Researcher: The target is a DUF448 domain-containing protein from Solirubrobacterales: MVVVARSPIRTCVGCRSTHPQNQLVRLAAHEGHVVPDPARALPGRGAYVCGAACLEQAVKRRALPRAFRQKVAIPVDLVESIG

The starting nanobody is: QVQLQESGGGLVQPGGSLRLSCAASGFTSNKGYMYWVRQAPEKGLEWVSTILGSGKSKYYKDSVKGRFTVSRDNAKNTLYLQMNSLKPEDAAQYYCARTDDNSPYEVYRGQGTQVTVSS

The two are predicted to dock like this:
Amino acid sequence: MVVVARSPIRTCVGCRSTHPQNQLVRLAAHEGHVVPDPARALPGRGAYVCGAACLEQAVKRRALPRAFRQKVAIPVDLVESIG
Amino acid sequence: QVQLQESGGGLVQPGGSLRLSCAASGFTSNKGYMYWVRQAPEKGLEWVSTILGSGKSKYYKDSVKGRFTVSRDNAKNTLYLQMNSLKPEDAAQYYCARTDDNSPYEVYRGQGTQVTVSS
């Protein structure tokens, strides 16, 4: 049986649950800052979160530098911007 | 019901300026991140700029840095894009977009406004 996946499965870096990536918020590193990338237009490694609560958890656990394999700055308004 | 309506497009000469606006209505929060994308004929969507909820964190595609400035007025739920030193490569349909208040992986996009750059 051949199963055609419509969206890759990604792990949320906050809660560590897996979801199709179209049910997660993609984050990218742009010039050393973490930014939301819903258009999937920014190159490089993505990190994924379910929403604001999981992003907050990932920030507290310092999971984003690990996911991006580099130092990144977390904008102070990023969590509130993810609603 | 939510709506996004872009305006401010038009025809300009190279080196000219335009200011785009995007009026957002029907959202319960004024803190969602917003962004601009553009699409030229026979091309895919291209990210232009993102602004986070407070308006303090702003990001730009490399080719528009120094020429474009994104801003927002949260009291009016309006997003702006000031475009200076316009080039023929900037000609496109410009769309604003914003996340859903309840499903942060879902976004709304307006109908767009056309920017044409020709001598």

How does it sit?

Modeller: Every structure and outcome here is computed, not measured. Numbering runs sequentially along each chain. CDR2 places L52 against target P36, P75, D77, L78 and S81, while binder S54 and S57 hydrogen-bond to target D77. CDR1 meets target P38 and S81, CDR3 covers target Q23 through V25, and framework K65 forms a salt bridge with target E31.

Researcher: CDR3's P104 rests on target V25 and I82. Is binding up, down or flat after P104I?

Modeller: Sharply down, in the prediction. Isoleucine keeps only target V25; the loop may need proline's rigidity.

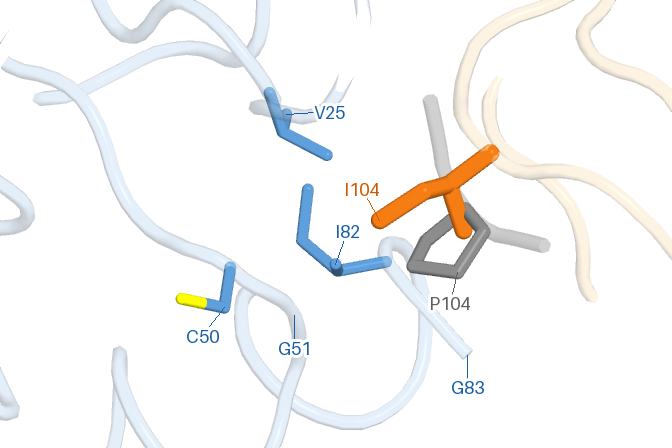
P104I near target V25 and I82, with the old side chain gray, the new orange and target residues blue. Throughout, dashed lines are the polar contacts of just the one model drawn; the discussion ignores those that don't recur across predictions.

Researcher: CDR1's Y33 touches target P36, P38, S81 and I82. Does Y33A improve complementarity?

Modeller: Yes, predicted binding improves, making this the current lead. Alanine keeps a backbone hydrogen bond with target S81, while binder G53 and Y59 gain bonds to target D77 and H33, respectively. Less bulk probably lets CDR2 settle closer.

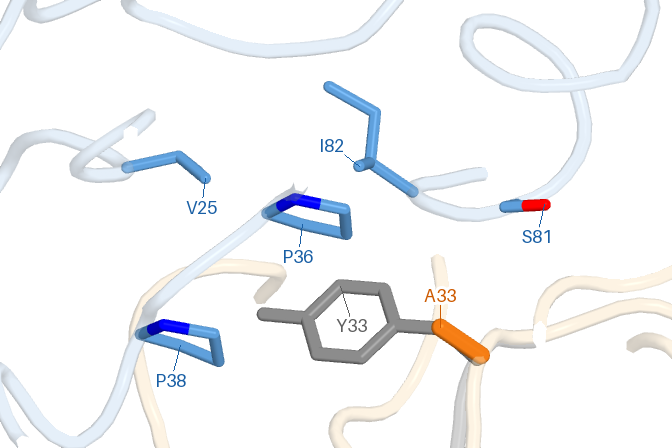
Y33A near target P36, P38 and S81.

Researcher: Given that backbone bond to target S81, which way does A33P shift affinity?

Modeller: Far downward, as modelled. Proline touches target P36 and S81 but lacks an amide hydrogen, which likely explains why the bond disappears.

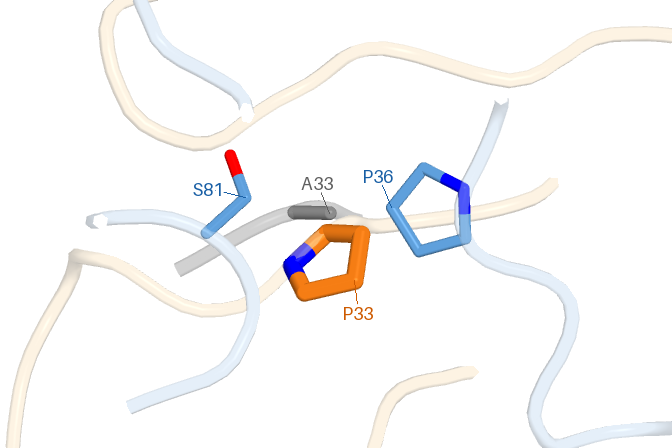
A33P beside target P36 and S81.

Researcher: CDR2's L52 now contacts target P36, P75, D77 and S81. Up, down or flat after L52Y?

Modeller: Predicted binding is far down, with no reliable placement. Tyrosine may not fit this niche.

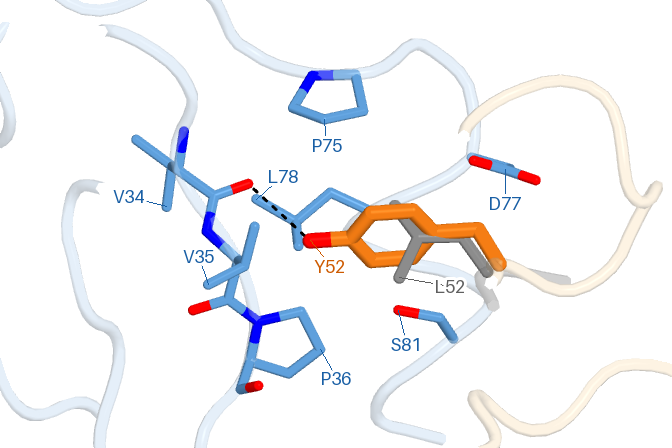
L52Y among target P36, P75, D77 and S81.

Researcher: Binder A33 still sits against target S81. Does A33H improve the fit?

Modeller: No, modelled binding worsens greatly. Histidine bonds to target S81 and reaches P36 and P38, but both bonds gained with alanine vanish, again suggesting that bulk interferes.

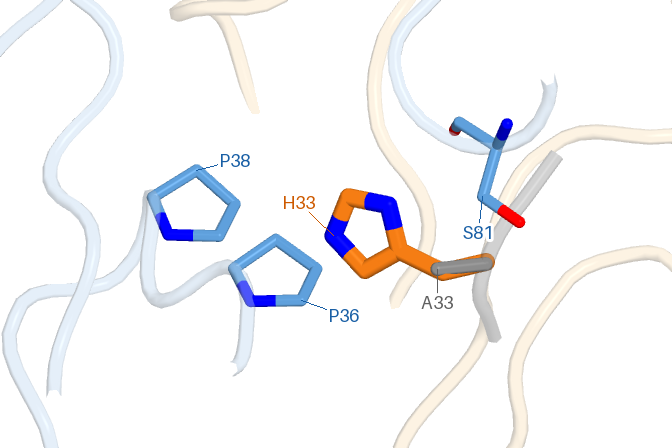
A33H near target P36, P38 and S81.

Researcher: CDR2's G53 bonds through its backbone to target D77 and S81. Predict the direction for G53S.

Modeller: Upward; expected affinity rises, and this becomes the current lead. Serine adds hydrogen bonds to target E80 and S81, and binder K31 gains a salt bridge to E80. Together these probably anchor the target's helix.

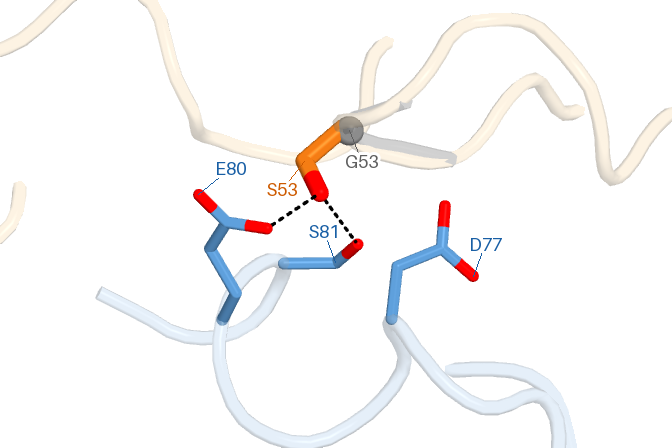
G53S beside target D77, E80 and S81.

Researcher: CDR3's S103 has no lasting contact. Up, down or flat after S103P?

Modeller: Predicted binding is roughly flat, so serine stays. Proline meets target Q23, but gains around target N22 may be offset by losses at H30, P36 and G83.

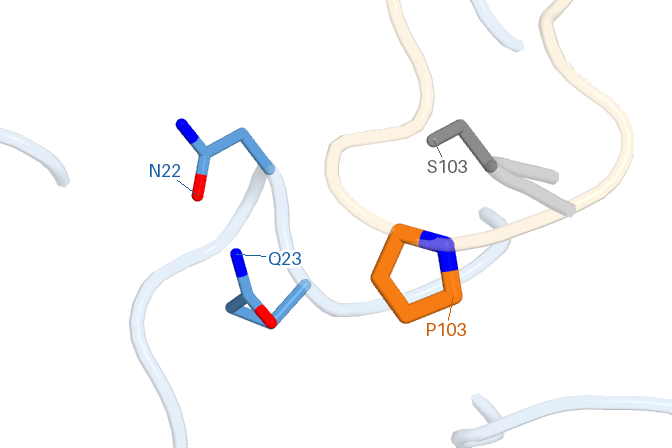
S103P near target N22 and Q23.

Researcher: CDR3's T99 leans on target P38. Does T99E improve complementarity?

Modeller: No, computed binding is much worse. Glutamate reaches target I82 and bonds to G83's backbone, but lets go of P38. Its length may unsettle the loop.

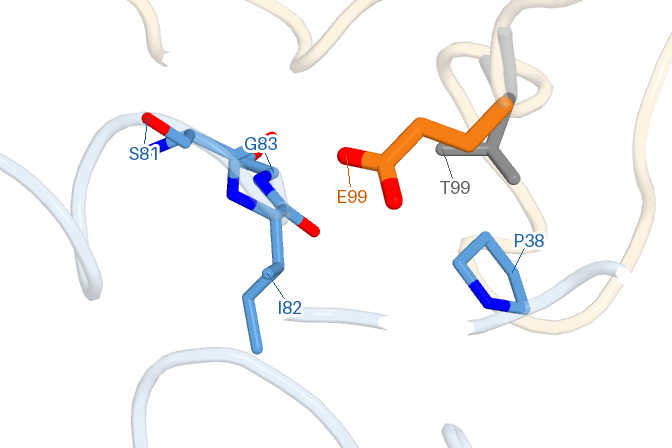
T99E near target P38, I82 and G83.

Researcher: Which way does T99L, at that same contact, move affinity?

Modeller: Steeply downward, by prediction. Leucine touches target P38 and I82, yet binder D101 loses target G83, as it does with glutamate. Both replacements may be too long.

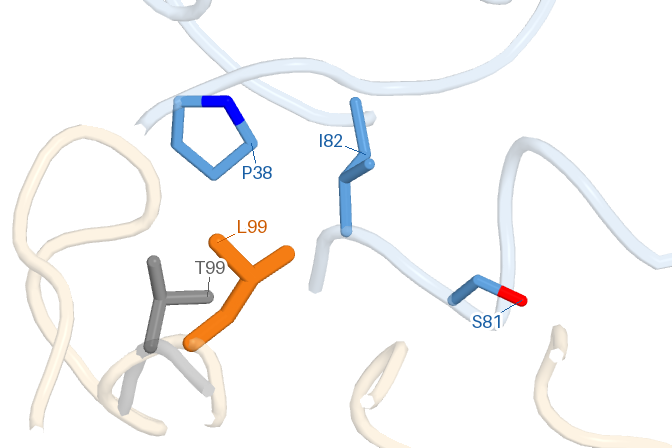
T99L near target P38 and I82.

Researcher: Next is L52I/Y59N/Y105R. Binder L52 occupies its niche, CDR2's Y59 touches target H30, H33 and V35, and CDR3's Y105 touches target Q23 and L24. Up, down or flat?

Modeller: Predicted binding is far down. No dependable pose emerges, and no single edit can be blamed.

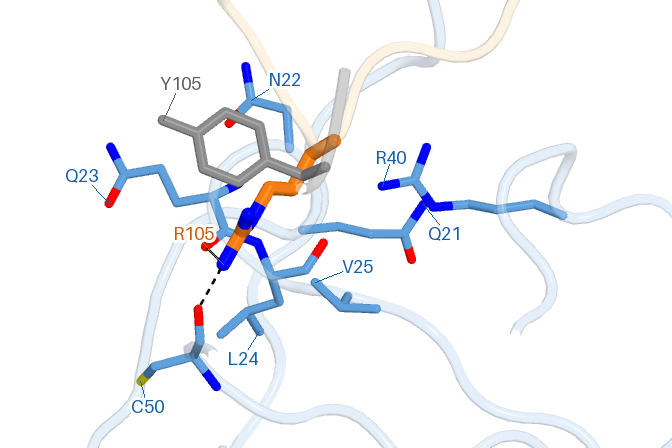
Y105R near target Q23 and L24.

Researcher: Does Y105T alone fit better against target Q23 and L24?

Modeller: No, expected binding is about unchanged, and tyrosine stays. Threonine keeps both contacts, so the ring seems dispensable.

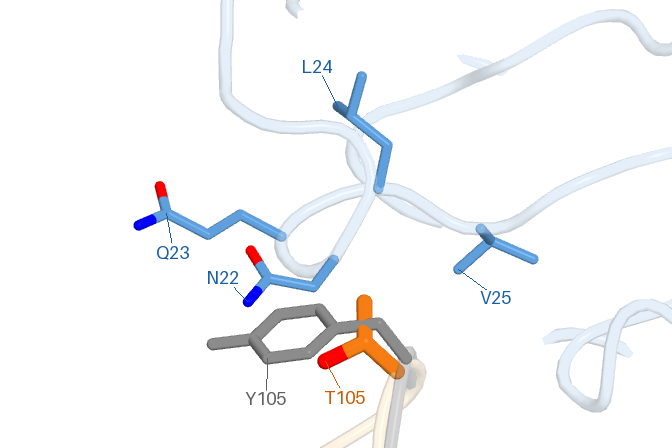
Y105T beside target Q23 and L24.

Researcher: Binder P104 now rests on target V25. Predict the direction for P104F.

Modeller: Downward; modelled affinity drops greatly. Phenylalanine leaves target V25 for G83, again suggesting that proline positions this loop.

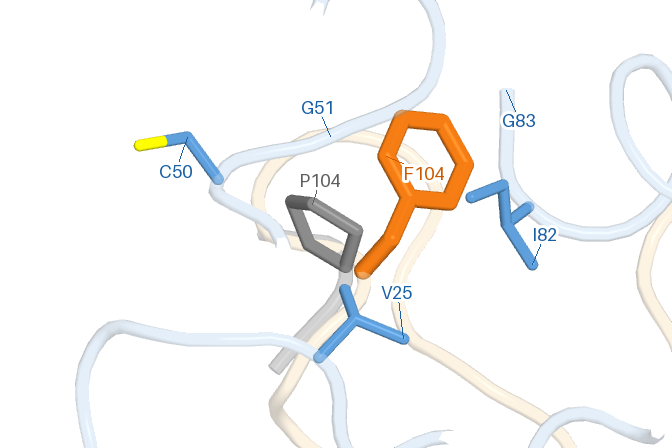
P104F near target V25 and G83.

Researcher: CDR1's G32 grazes target S81; in CDR3, T99 meets target P38, while S103 holds nothing steadily. Up, down or flat after G32P/T99E/S103Y?

Modeller: Down, in the prediction. Proline only brushes target E80 and S81, tyrosine finds no steady partner, and glutamate again moves to target I82 and G83. T99E is a plausible cause, since it hurts alone.

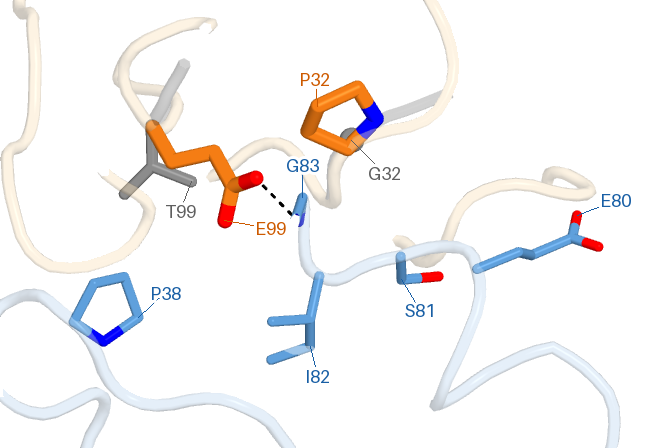
T99E and G32P near target P38, S81 and G83.

Researcher: CDR1's K31 pairs with target E80. Does K31H improve complementarity?

Modeller: No, predicted binding is about the same, so lysine stays. Histidine hydrogen-bonds to target E80, perhaps compensating for the lost salt bridge.

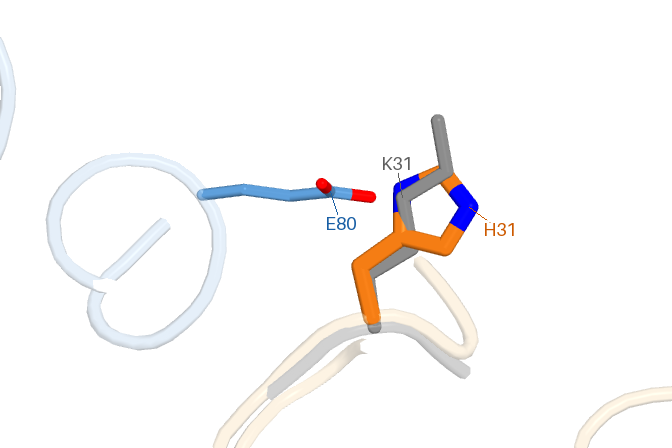
K31H beside target E80.

Researcher: Binder L52 still lies among target P36, P75, D77 and S81. Predict the direction for L52H.

Modeller: Downward; expected affinity falls steeply, and the binder cannot be placed with confidence. A polar, flat ring probably suits this proline-lined niche less well than leucine does.

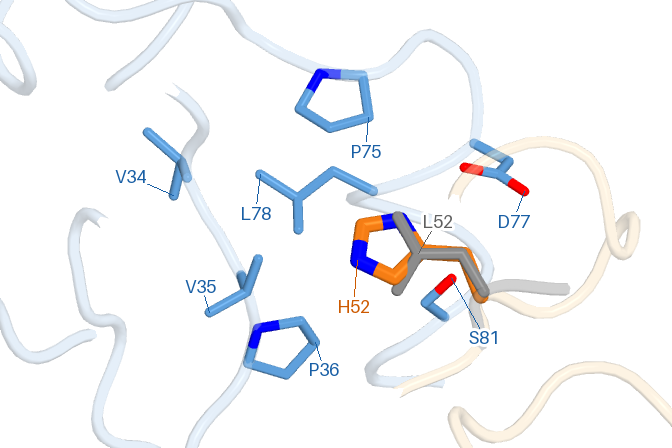
L52H among target P36, P75, D77 and S81.

Researcher: Binder S53 bonds to target D77, E80 and S81, while CDR1's S29 and CDR3's N102 lack steady contacts. Up, down or flat after S29F/S53G/N102K?

Modeller: Far down, as computed. Phenylalanine and lysine find no lasting partners, glycine keeps only the backbone bond to target S81, and the salt bridge to target E80 goes. Undoing G53S likely contributes.

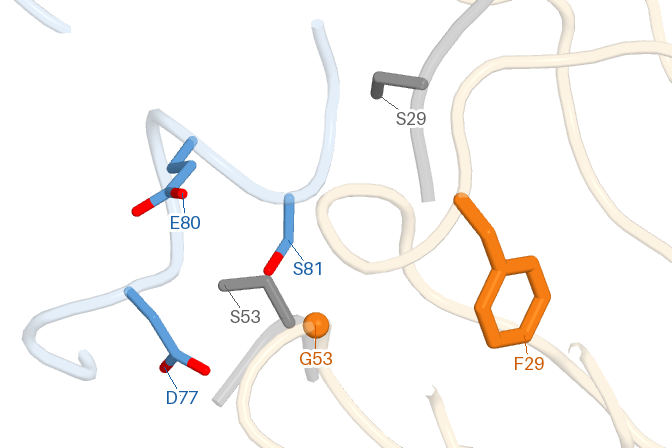
S53G and S29F, with target D77, E80 and S81.

Researcher: In CDR3, D100 and N102 hold nothing consistently, while V107 touches target P38 and A39. Does D100T/N102S/V107L improve the fit?

Modeller: Yes, predicted binding improves, and this becomes the current lead. Leucine keeps both contacts, threonine grazes target G83, and serine stays free. Binder R98 gains a bond to target G83's backbone, and binder Y105 reaches target V25. The loop may sit better, but this round cannot apportion credit.

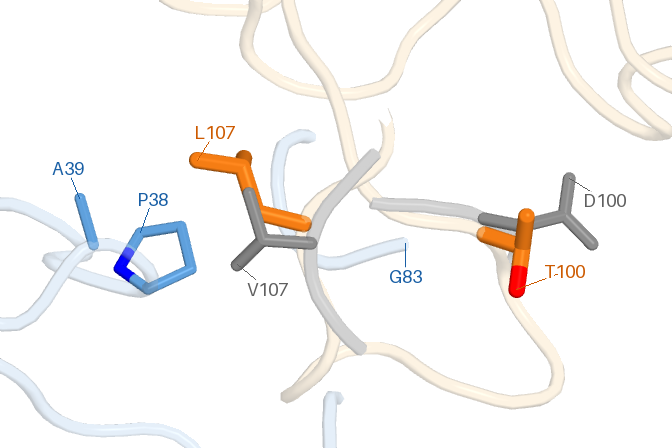
V107L and D100T near target P38, A39 and G83.

Researcher: Binder S103 still has no regular partner. Which way does S103P shift affinity on the current lead?

Modeller: Neither direction; modelled affinity is about unchanged, so serine stays. Proline again meets target Q23, and binder Y105 gains a backbone bond to target N22. Losses may cancel this: binder R98 releases target G83, and binder P104 leaves target V25.

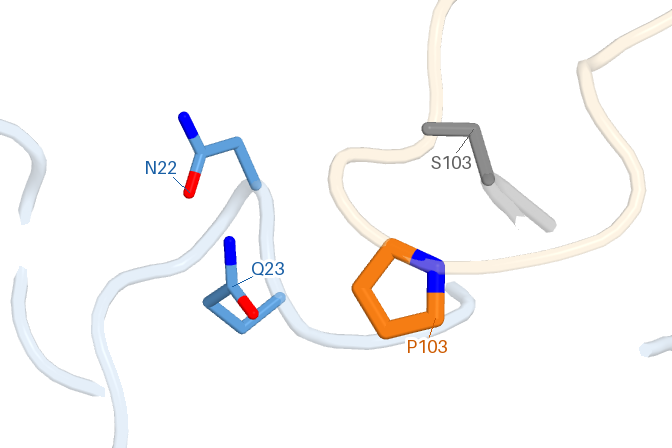
S103P beside target N22 and Q23.

Researcher: CDR1's G32 lightly brushes target S81 and G83. Up, down or flat after G32S?

Modeller: About flat, in the prediction, and glycine stays. Serine only grazes target S81, so it probably adds little. Binder R98 loses its bond to target G83 at no evident cost.

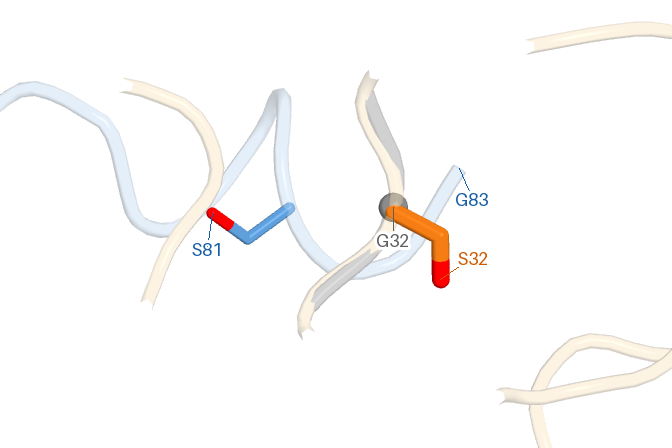
G32S near target S81 and G83.

Researcher: Which design comes out best overall?

Modeller: The one carrying Y33A/G53S/D100T/N102S/V107L. It is predicted to bind far better than the start, with a confidently modelled interface. Its sequence is: QVQLQESGGGLVQPGGSLRLSCAASGFTSNKGAMYWVRQAPEKGLEWVSTILSSGKSKYYKDSVKGRFTVSRDNAKNTLYLQMNSLKPEDAAQYYCARTTDSSPYELYRGQGTQVTVSS

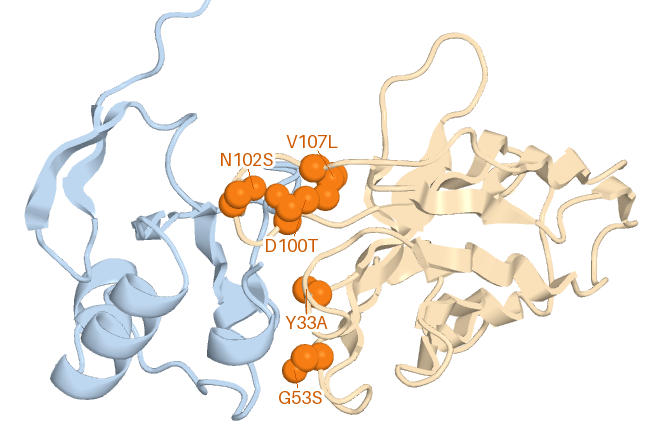
The whole final complex, with the target pale blue, the binder pale orange and side chains that differ from the start as orange spheres.

Researcher: What does this target want from a binder?

Modeller: The predictions favor small residues close against the target's D77 to S81 stretch. That means alanine at binder position 33, with its backbone free to bond to target S81, and serines at 53, 54 and 57 to supply hydrogen bonds. Binder position 52 prefers leucine between target P36 and P75, while position 31 can meet target E80 with lysine or histidine.

In CDR3, they favor compact T99 against target P38, rigid P104 against target V25, and an aliphatic residue at 107 over target P38 and A39. Binder position 105 accepts tyrosine or threonine. They argue against bulk or proline at 33, aromatic rings at 52, longer side chains at 99, and larger hydrophobic residues in place of proline at 104.